The target is a PNPLA domain-containing protein from Nocardioidaceae, and the binder is a 63-residue minibinder.

Target sequence: MSATGDVHATTPPPAGPPTGHRNVFVLSGGASRGAVQVGMLEVLLDAGIVPHALVGTSVGALNAAYLAADPTHDRVRELRGKWLQLTTRDIFPGGTLTRVGHLVRQRPYLFSSAALTRLVEDWKPVDRLEDLPTPVRVVTTPLAGDGAVYHRHGDLARLLLASAAVPAVFAPVELPASCGHPGLHVDGGVADNVPVAGAADLAPTRVFVLDASVPARLPRGRTPIDVLVASLGVAIRVGPQADLGPSVPVHRMTTPDRGVRMTDFSATREHVADGRAAAHRALEEMHRVEQAQRAAQATPAPARRGVRLWDRRERVA

Starting binder sequence: MSEEEELMEEVFEIFRGILIGEGINPEEFEALFEELIDKGVPYEDAIIEMAHKYLRELNRKYR

The predicted pose of the binder on its target:
Amino acid sequence: MSATGDVHATTPPPAGPPTGHRNVFVLSGGASRGAVQVGMLEVLLDAGIVPHALVGTSVGALNAAYLAADPTHDRVRELRGKWLQLTTRDIFPGGTLTRVGHLVRQRPYLFSSAALTRLVEDWKPVDRLEDLPTPVRVVTTPLAGDGAVYHRHGDLARLLLASAAVPAVFAPVELPASCGHPGLHVDGGVADNVPVAGAADLAPTRVFVLDASVPARLPRGRTPIDVLVASLGVAIRVGPQADLGPSVPVHRMTTPDRGVRMTDFSATREHVADGRAAAHRALEEMHRVEQAQRAAQATPAPARRGVRLWDRRERVA
Amino acid sequence: MSEEEELMEEVFEIFRGILIGEGINPEEFEALFEELIDKGVPYEDAIIEMAHKYLRELNRKYR
């Protein structure tokens, strides 16, 4: 009974054959806040909204690649389990980065990449990016470059590591000429932390943005390392805003700031819950807009002279 | 010296080590930090400006 046919039967068809949608999920960077994306994915998949392609920056690339092997509710449940087991030491080793040790070494980064590399190797579902059953773009920033690179091919572990290599926090990652931008690459958030632009050539009919990014202003940290990491995280959020035009709706999901440090994984359960709430709100808004559009199309087009372009109070909450 | 000033001096010392390790001269960063603090820029905002300068210097160095 578990023949090849069962494998094809468990590969879900596009969740929207009756609607004809092509959904692209855009997953931002956000360090430990990446757990909000787990909650968002749970709600989207429960609603029958599956990704036909994904674009991911940093932790968003890791989540996107993990899901892309099998974009099902069971896969998101596994991802949730992995997130609930993560600790700060799994990514930011608690080695002897004492004040004295740091000053003596004068390294160009705060943490070894060894723990992050092991995490990426453990979570990756395939060796090559192009072998993922669901297309994924992994975003990196070349140090010598002119902006973001939206990778379509390559060694998946190396691309995920590069995408999460925050400048000054982790060492840059060397990428080969075959990627089209050889040399050192750093976290994709430097050039495009919420990589909507990466969806442009994926032919989306609608885009879902799973935004885990930190607020523009963070609460002050309690240690020098916390302050520096937070400041670097804020600095890499400066990137271009992409616009896919009026014919492709973009459903953005954002979550409240709990004041949790970017390196602090103790609030994962709360972040997952925040993500579920954000996705429910976004889907309610999406359905409300669709109902209003259907009502307007069913009514003769009345003159709506004097209509304001938009209500400023609703620009984003 | 206040506790906030002591904290921010430690933050800058760590950042200085990163700059030296990358082969970037920290003197311009020290001058920028002092200028911003003298103008009343909050310490957190001054550190963010230094992080932005760092990203520009990396790009310049590797071009």

Every structure and every verdict on binding given here comes out of a computer model; none of it has been measured at the bench.

Take the starting design as the working design. Is the effect of G17V+I18W+A51I+R63S on predicted affinity positive, negative, or null? In helix 1, G17 only grazes the target's H102, Q106 and R107, while I18 packs against P108, L110 and A168. In helix 3, A51 rests on L232, and at the chain's end R63 forms a salt bridge with D146. Negative, and by a large margin, according to the model. The variant is not placed on the target with any confidence, so its new contacts can't be read. One likely cost is at position 63, where serine has no charge to offer D146, but the four replacements are not separated. The starting design stays the working design.

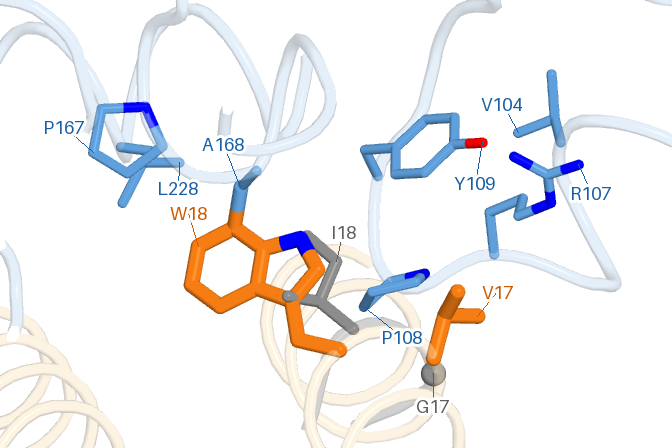
Close-up of I18W and G17V near the target's V104, R107, P108, Y109, P167, A168 and L228, with the old side chains gray, the new ones orange and the target's residues blue. In every panel, a dashed line is a polar contact in that particular model; the text counts only contacts that most of the models share.

Should I expect H52K+N59M to boost binding? Both residues sit in helix 3. H52 packs on the target's A235 and its side chain hydrogen-bonds to that residue's backbone; the side chain of N59 hydrogen-bonds to the backbones of L143 and G145. Yes, a boost is predicted. K52 keeps its packing on A235 without the hydrogen bond, and M59 trades its hydrogen bonds for packing on T141 and L143. Nearby, Y54 gains a side-chain hydrogen bond to the backbone of A168 and packing on L232, and A51 reaches S231. A plausible reason is that methionine's long, apolar side chain suits L143, though the pair is not split. This variant becomes the working design.

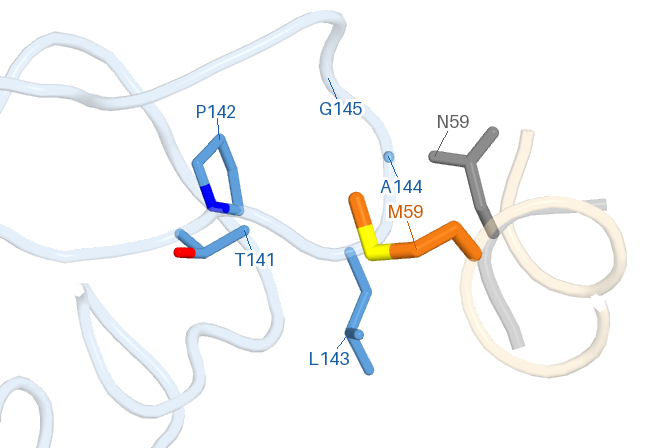
Close-up of N59M beside the target's T141, P142, L143, A144 and G145.

Could you be kind and say whether, after L7I+G21A+M50L+M59K, the binder is predicted to attach to the target better than before? In helix 1, L7 packs on T223, P224 and V227, and G21 lightly brushes Q106, R107 and P108. In helix 3, M50 has no steady contact with the target, and M59 packs on T141 and L143. No, it is expected to attach less well. I7 keeps only P224, while A21 now packs on R107 and P108. K59 merely skims the loop around L143, and three contacts vanish elsewhere: I20 with Q106, and the side-chain hydrogen bonds of Y54 to A168's backbone and of R63 to G145's. Lysine's charge is probably a poor match for the apolar L143, but three other replacements come with it. The working design is unchanged.

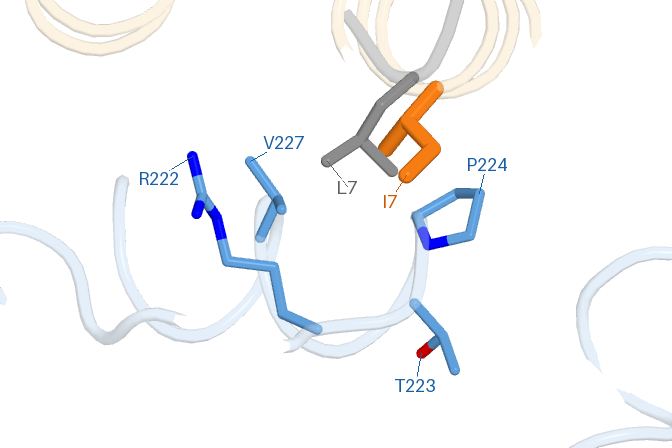
Close-up of L7I beside the target's R222, T223, P224 and V227.

Is it true, as my colleague thinks, that the I18F+E22S variant is predicted to bind the target more poorly than the working design? I would value your opinion. Both positions are in helix 1: I18 packs on H102, P108, L110 and A168, and E22 packs on P108. Yes, your colleague is right, as far as the model can tell. F18 gives up H102 but adds Y109 and L228, so it is not short of contacts. S22 hardly meets P108, perhaps because serine is smaller. Elsewhere, L7 loses T223, M8 loses V227 and I48 loses S231, while F15 gains L232 and I47 gains L218 and V227. The contacts don't settle which replacement does the harm, and the variant is dropped.

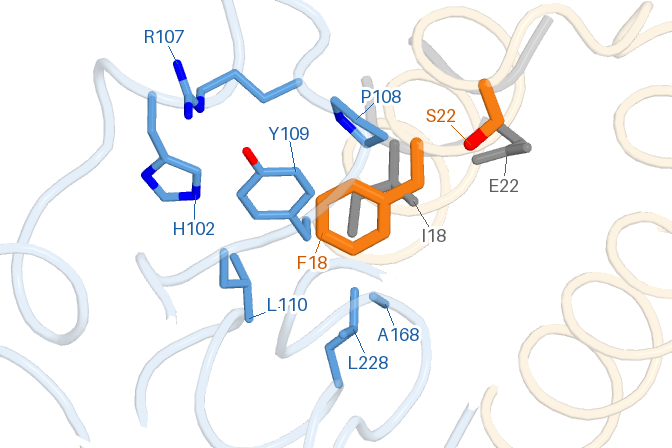
Close-up of I18F and E22S near the target's H102, R107, P108, Y109, L110, A168 and L228.

Is the effect of L7I+I14M+I18F+G21A on predicted affinity positive, negative, or null? All four lie in helix 1. L7 packs on T223, P224 and V227; I14 packs on H102, P224 and L228, and its backbone hydrogen-bonds to H102; I18 covers H102, P108, L110 and A168; G21 just touches Q106, R107 and P108. Positive, the model says. I7 holds P224 and V227, M14 swaps H102 for I225, F18 spans V104, P108, Y109, L110, A168 and L228, and A21 packs on R107 and P108. E4 and E44 now both form salt bridges with the target's R220. The larger, aromatic F18 probably suits this mostly apolar patch, yet I18F also belongs to the losing pair with E22S, so its company matters. This variant is the new working design.

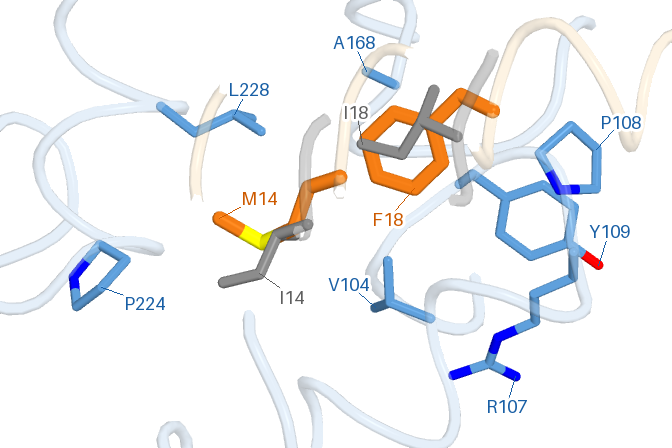
Close-up of I18F and I14M near the target's V104, R107, P108, Y109, A168, P224 and L228.

Should I expect E30D+K39R+E57L to boost binding? E30 and K39 are in helix 2 and E57 is in helix 3, and none of them has a steady contact with the target. No, expect a decline, and a steep one in the prediction. The model no longer commits to a placement for the binder. Since none of the old residues touches the target, the contacts don't explain the result. It does show that positions away from the interface are not automatically free to change. The working design stands.

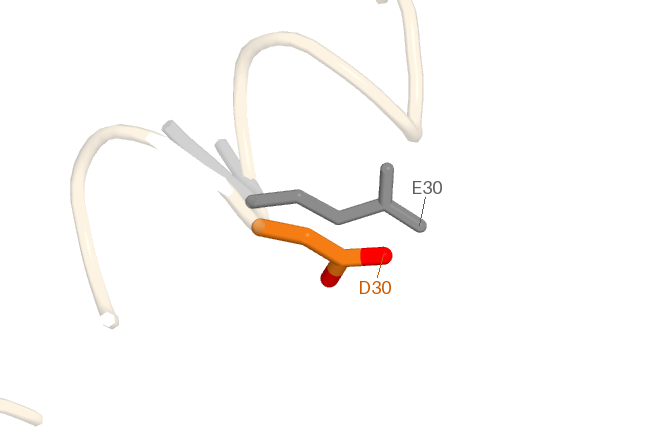
Close-up of E30D, where no target residue is close enough to be drawn.

Could you be kind and say whether, after E44L+Y54N+L58Y+R63H, the binder is predicted to attach better than before? In helix 3, E44 packs on L218 and pairs with R220; Y54 packs on P167, A168 and L232, and its side chain hydrogen-bonds to A168's backbone; L58 packs on L143 and P167. R63, at the end of the chain, makes a salt bridge with D146. No, it is expected to attach far less well, and no trustworthy bound arrangement emerges. Leucine at 44 cannot carry the negative charge that pairs with R220, which may be part of the cost, but four interface residues change together. The variant is set aside.

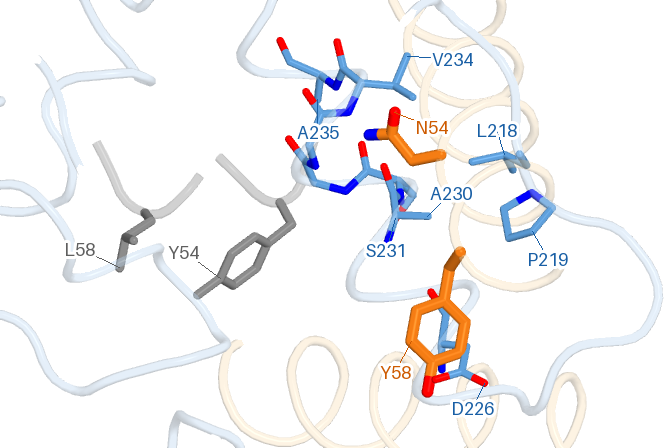
Close-up of Y54N and L58Y, the variant laid onto the earlier design's pose, with the target's L218, P219, D226, A230, S231, L232, G233, V234 and A235.

Is it true, as my colleague thinks, that the E44V+Y54E+Y62M variant is predicted to bind more poorly than the working design? I would value your opinion. E44 packs on L218 and pairs with R220, Y54 packs on P167, A168 and L232 with its hydrogen bond to A168's backbone, and Y62, near the end of helix 3, packs on L143 and L184. Yes, your colleague is right, and the predicted gap is large. The model offers no dependable pose. A charged glutamate probably sits badly where Y54 packs against P167, A168 and L232, though the other two replacements may contribute. The working design is kept.

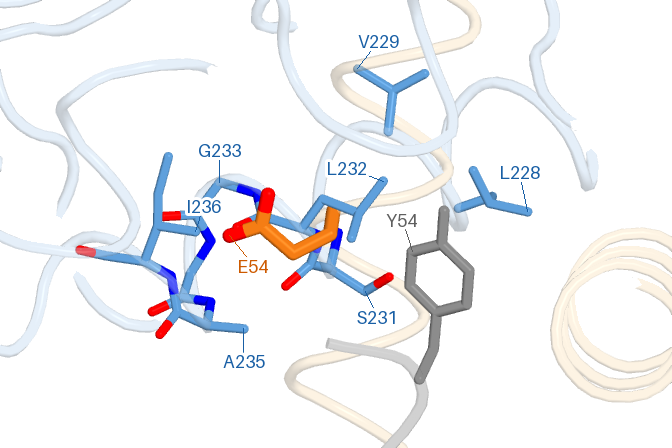
Close-up of Y54E, the variant laid onto the earlier design's pose, with the target's L228, V229, S231, L232, G233, V234, A235 and I236.

Is the effect of F15M+F18E+E22D+E44R on predicted affinity positive, negative, or null? In helix 1, F15 packs on L228 and L232, F18 on V104, P108, Y109, L110, A168 and L228, and E22 on P108. In helix 3, E44 packs on L218 and pairs with R220. Negative, and heavily so in the model, which finds no position for the binder that it trusts. Arginine at 44 would face the target's R220 with like charge, a likely penalty, but its share can't be told from that of the other three. Nothing is carried forward.

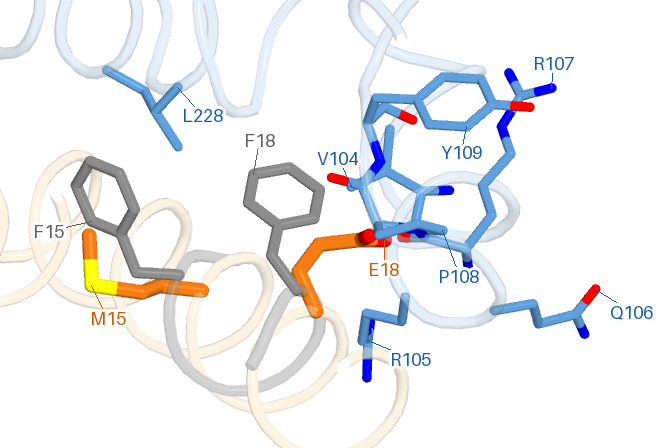
Close-up of F18E and F15M, the variant laid onto the earlier design's pose, with the target's V104, R105, Q106, R107, P108, Y109 and L228.

Should I expect I7M+F18W+E22V+R63W to boost binding? I7 packs on P224 and V227, F18 spans the patch from V104 to L110 along with A168 and L228, E22 packs on P108, and R63 pairs with D146. No, expect a decline, predicted to be large. The binding pose is too uncertain to list new contacts. Tryptophan is aromatic like phenylalanine but bulkier, so size may be the trouble at position 18; the loss of R63's charge is another candidate. The working design remains in place.

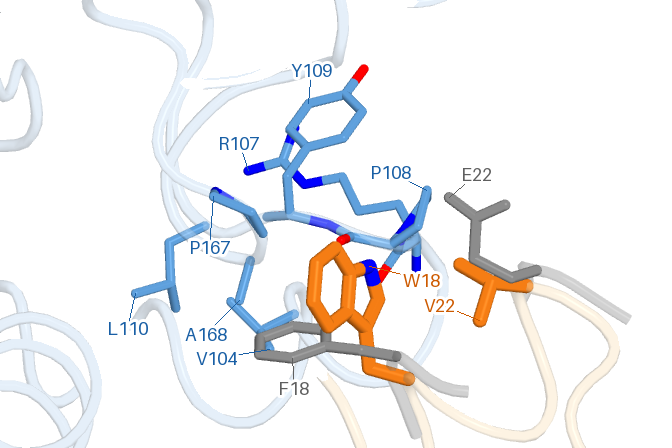
Close-up of F18W and E22V, the variant laid onto the earlier design's pose, with the target's V104, R107, P108, Y109, L110, P167 and A168.

Could you be kind and say whether, after E4D+F15Y+F18N+Y43L, the binder is predicted to attach better than before? Near the start of helix 1, E4 pairs with R220; further along, F15 packs on L228 and L232, and F18 on its patch of V104, P108, Y109, L110, A168 and L228. Y43, in helix 3, only brushes V227. No, it is expected to attach much less well, with no reliable pose to examine. Asparagine at 18 is small and polar, probably a weak substitute for phenylalanine among apolar neighbors. The effects of the other three remain unresolved, and the variant is discarded.

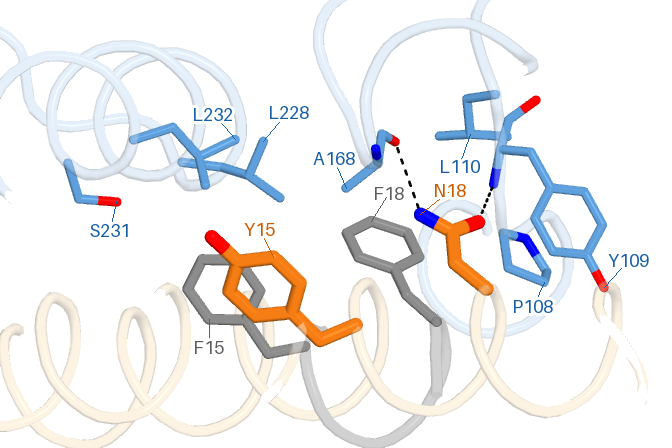
Close-up of F18N and F15Y near the target's P108, Y109, L110, A168, L228, S231 and L232.

Is it true, as my colleague thinks, that the E4D+E22S+K53A variant is predicted to bind more poorly than the working design? I would value your opinion. In helix 1, E4 forms its salt bridge with R220 and E22 packs on P108; in helix 3, K53 has no steady contact with the target. No, it is predicted to bind more strongly. D4 keeps the salt bridge with R220, as its negative charge would allow. S22 scarcely touches P108, and A53, like K53, contacts nothing steadily. M14 gains V104, while E44 loses its salt bridge with R220. These contacts don't clearly explain the gain, but they show that E22S can be tolerated in this setting. This variant becomes the working design.

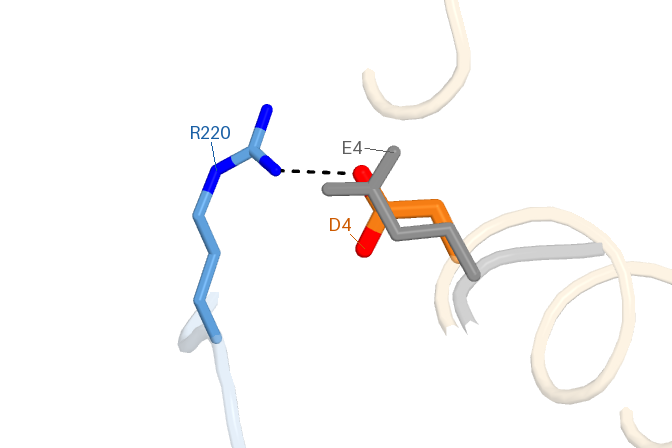
Close-up of E4D beside the target's R220.

Is the effect of F15L+L55S+Y62H on predicted affinity positive, negative, or null? F15, in helix 1, packs on L228 and L232. In helix 3, L55 packs on P167 and L232, and Y62 on L143 and L184. Negative, with a large predicted loss and no confident placement. Serine at 55 is small and polar where leucine packs on apolar residues, a probable weakness, though all three replacements alter residues that touch the target. The working design holds.

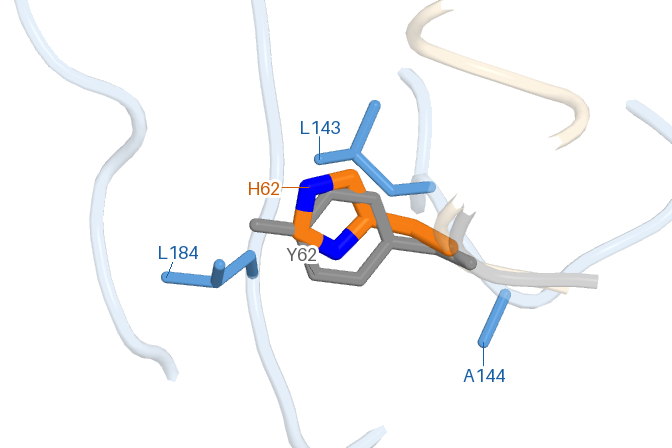
Close-up of Y62H beside the target's L143, A144 and L184.

Should I expect E13V+F18M+Y62F to boost binding? E13, in helix 1, has no steady contact with the target. F18 packs on V104, P108, Y109, L110, A168 and L228, and Y62 on L143 and L184. No, expect a decline, again a large one by prediction. V13 still touches nothing steadily, and F62 keeps both of Y62's contacts. M18 holds L110, A168 and L228 but lets go of V104, P108 and Y109, perhaps because it lacks the aromatic ring. M14 also loses V104 and K52 loses A235, while Y43 gains R220. Many contacts survive, so they don't fully explain so large a drop. The variant is not adopted.

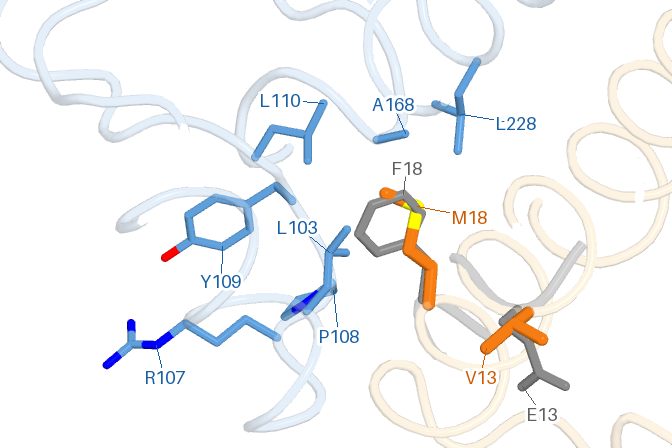
Close-up of F18M and E13V near the target's L103, R107, P108, Y109, L110, A168 and L228.

Could you be kind and say whether, after M14I+F18I+I48L, the binder is predicted to attach better than before? M14 packs on V100, V104, P224, I225 and L228, F18 on its wide patch from V104 to L228, and, in helix 3, I48 on L218 and V234. No, it is expected to attach far less well, and the model gives no pose worth reading. Positions 14 and 18 return here to the starting residues. Isoleucine is smaller than phenylalanine and has no ring, so it probably fills the patch around position 18 less fully, but I48L may matter too. The working design is retained.

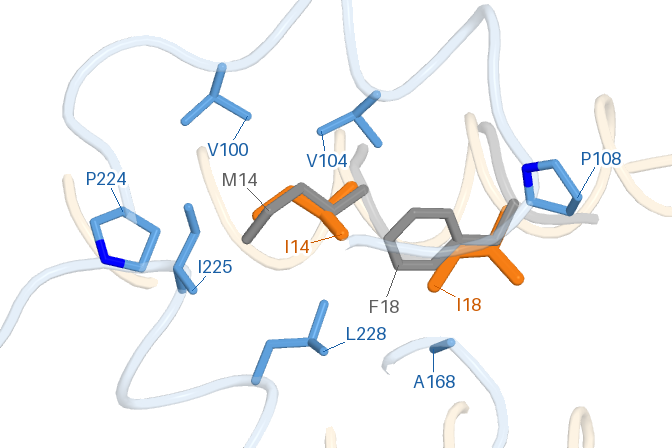
Close-up of F18I and M14I, the variant laid onto the earlier design's pose, with the target's V100, V104, P108, A168, P224, I225 and L228.

Is it true, as my colleague thinks, that the A21V+E44Q variant is predicted to bind more poorly than the working design? I would value your opinion. A21, near the end of helix 1, packs on R107 and P108, and E44, in helix 3, packs on L218. Yes, your colleague is right, and the predicted loss is large. V21 has no steady contact, and Q44 barely meets V238 instead of L218. Y54 loses its hydrogen bond to A168's backbone and M59 loses T141. Valine's extra bulk may be unwelcome at 21, but the two replacements are not tested apart. The working design does not change.

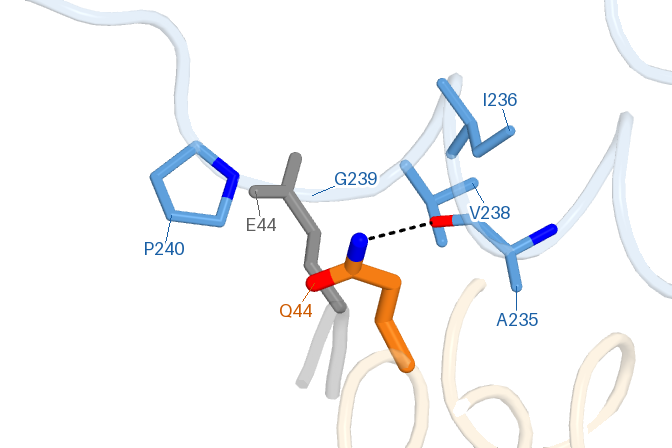
Close-up of E44Q, the old binder laid onto the new pose, with the target's A235, I236, V238, G239 and P240.

The best design overall is therefore the one that carries H52K+N59M, L7I+I14M+I18F+G21A and E4D+E22S+K53A. It is predicted to bind far better than the starting design, with a confidently modelled interface.

Final binder sequence: MSEDEEIMEEVFEMFRGFLIASGINPEEFEALFEELIDKGVPYEDAIIEMAKAYLRELMRKYR

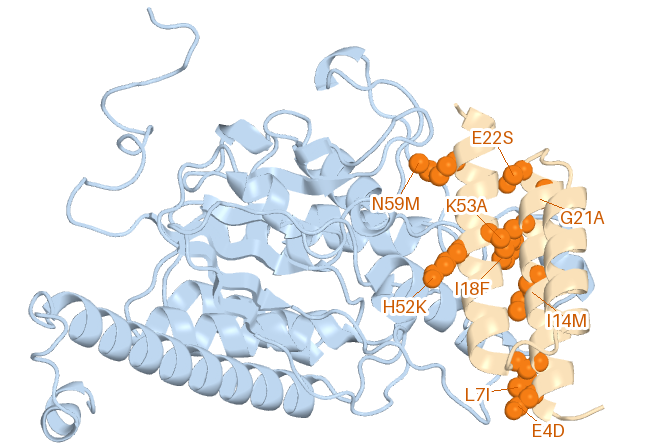
The whole final complex, with the target pale blue, the binder pale orange and the side chains that differ from the start shown as orange spheres.

What does this target want from a binder? The predictions favor a broad apolar face on helix 1: I7, V11, M14, F15 and F18 against the target's V104, P108, Y109, L110, A168, P224, V227 and L228. Position 18 is the most heavily tested. Phenylalanine is the residue kept there, and tryptophan, glutamate, asparagine, methionine and a return to isoleucine all appear in variants that fall far behind, always in company. Position 21 seems to favor small alanine over valine.

Helix 3 supplies the other half, with I48, A51, Y54, L55, L58, M59 and Y62 reaching L218, L232, P167, A168, L143 and L184. Apolar or aromatic side chains look best here, and Y54 adds a hydrogen bond to A168's backbone. Lysine at 59, asparagine or glutamate at 54 and serine at 55 all sit in losing variants.

Charge seems useful at the edge: an acidic residue at 4 can pair with the target's R220. E44 is best left alone, since leucine, valine, arginine and glutamine there all accompany large predicted losses. R63 pairs with D146 in the starting design but not among the final contacts, so its value is less certain. Finally, avoid treating residues that miss the target as free to change, and avoid crediting any single replacement when several arrive together.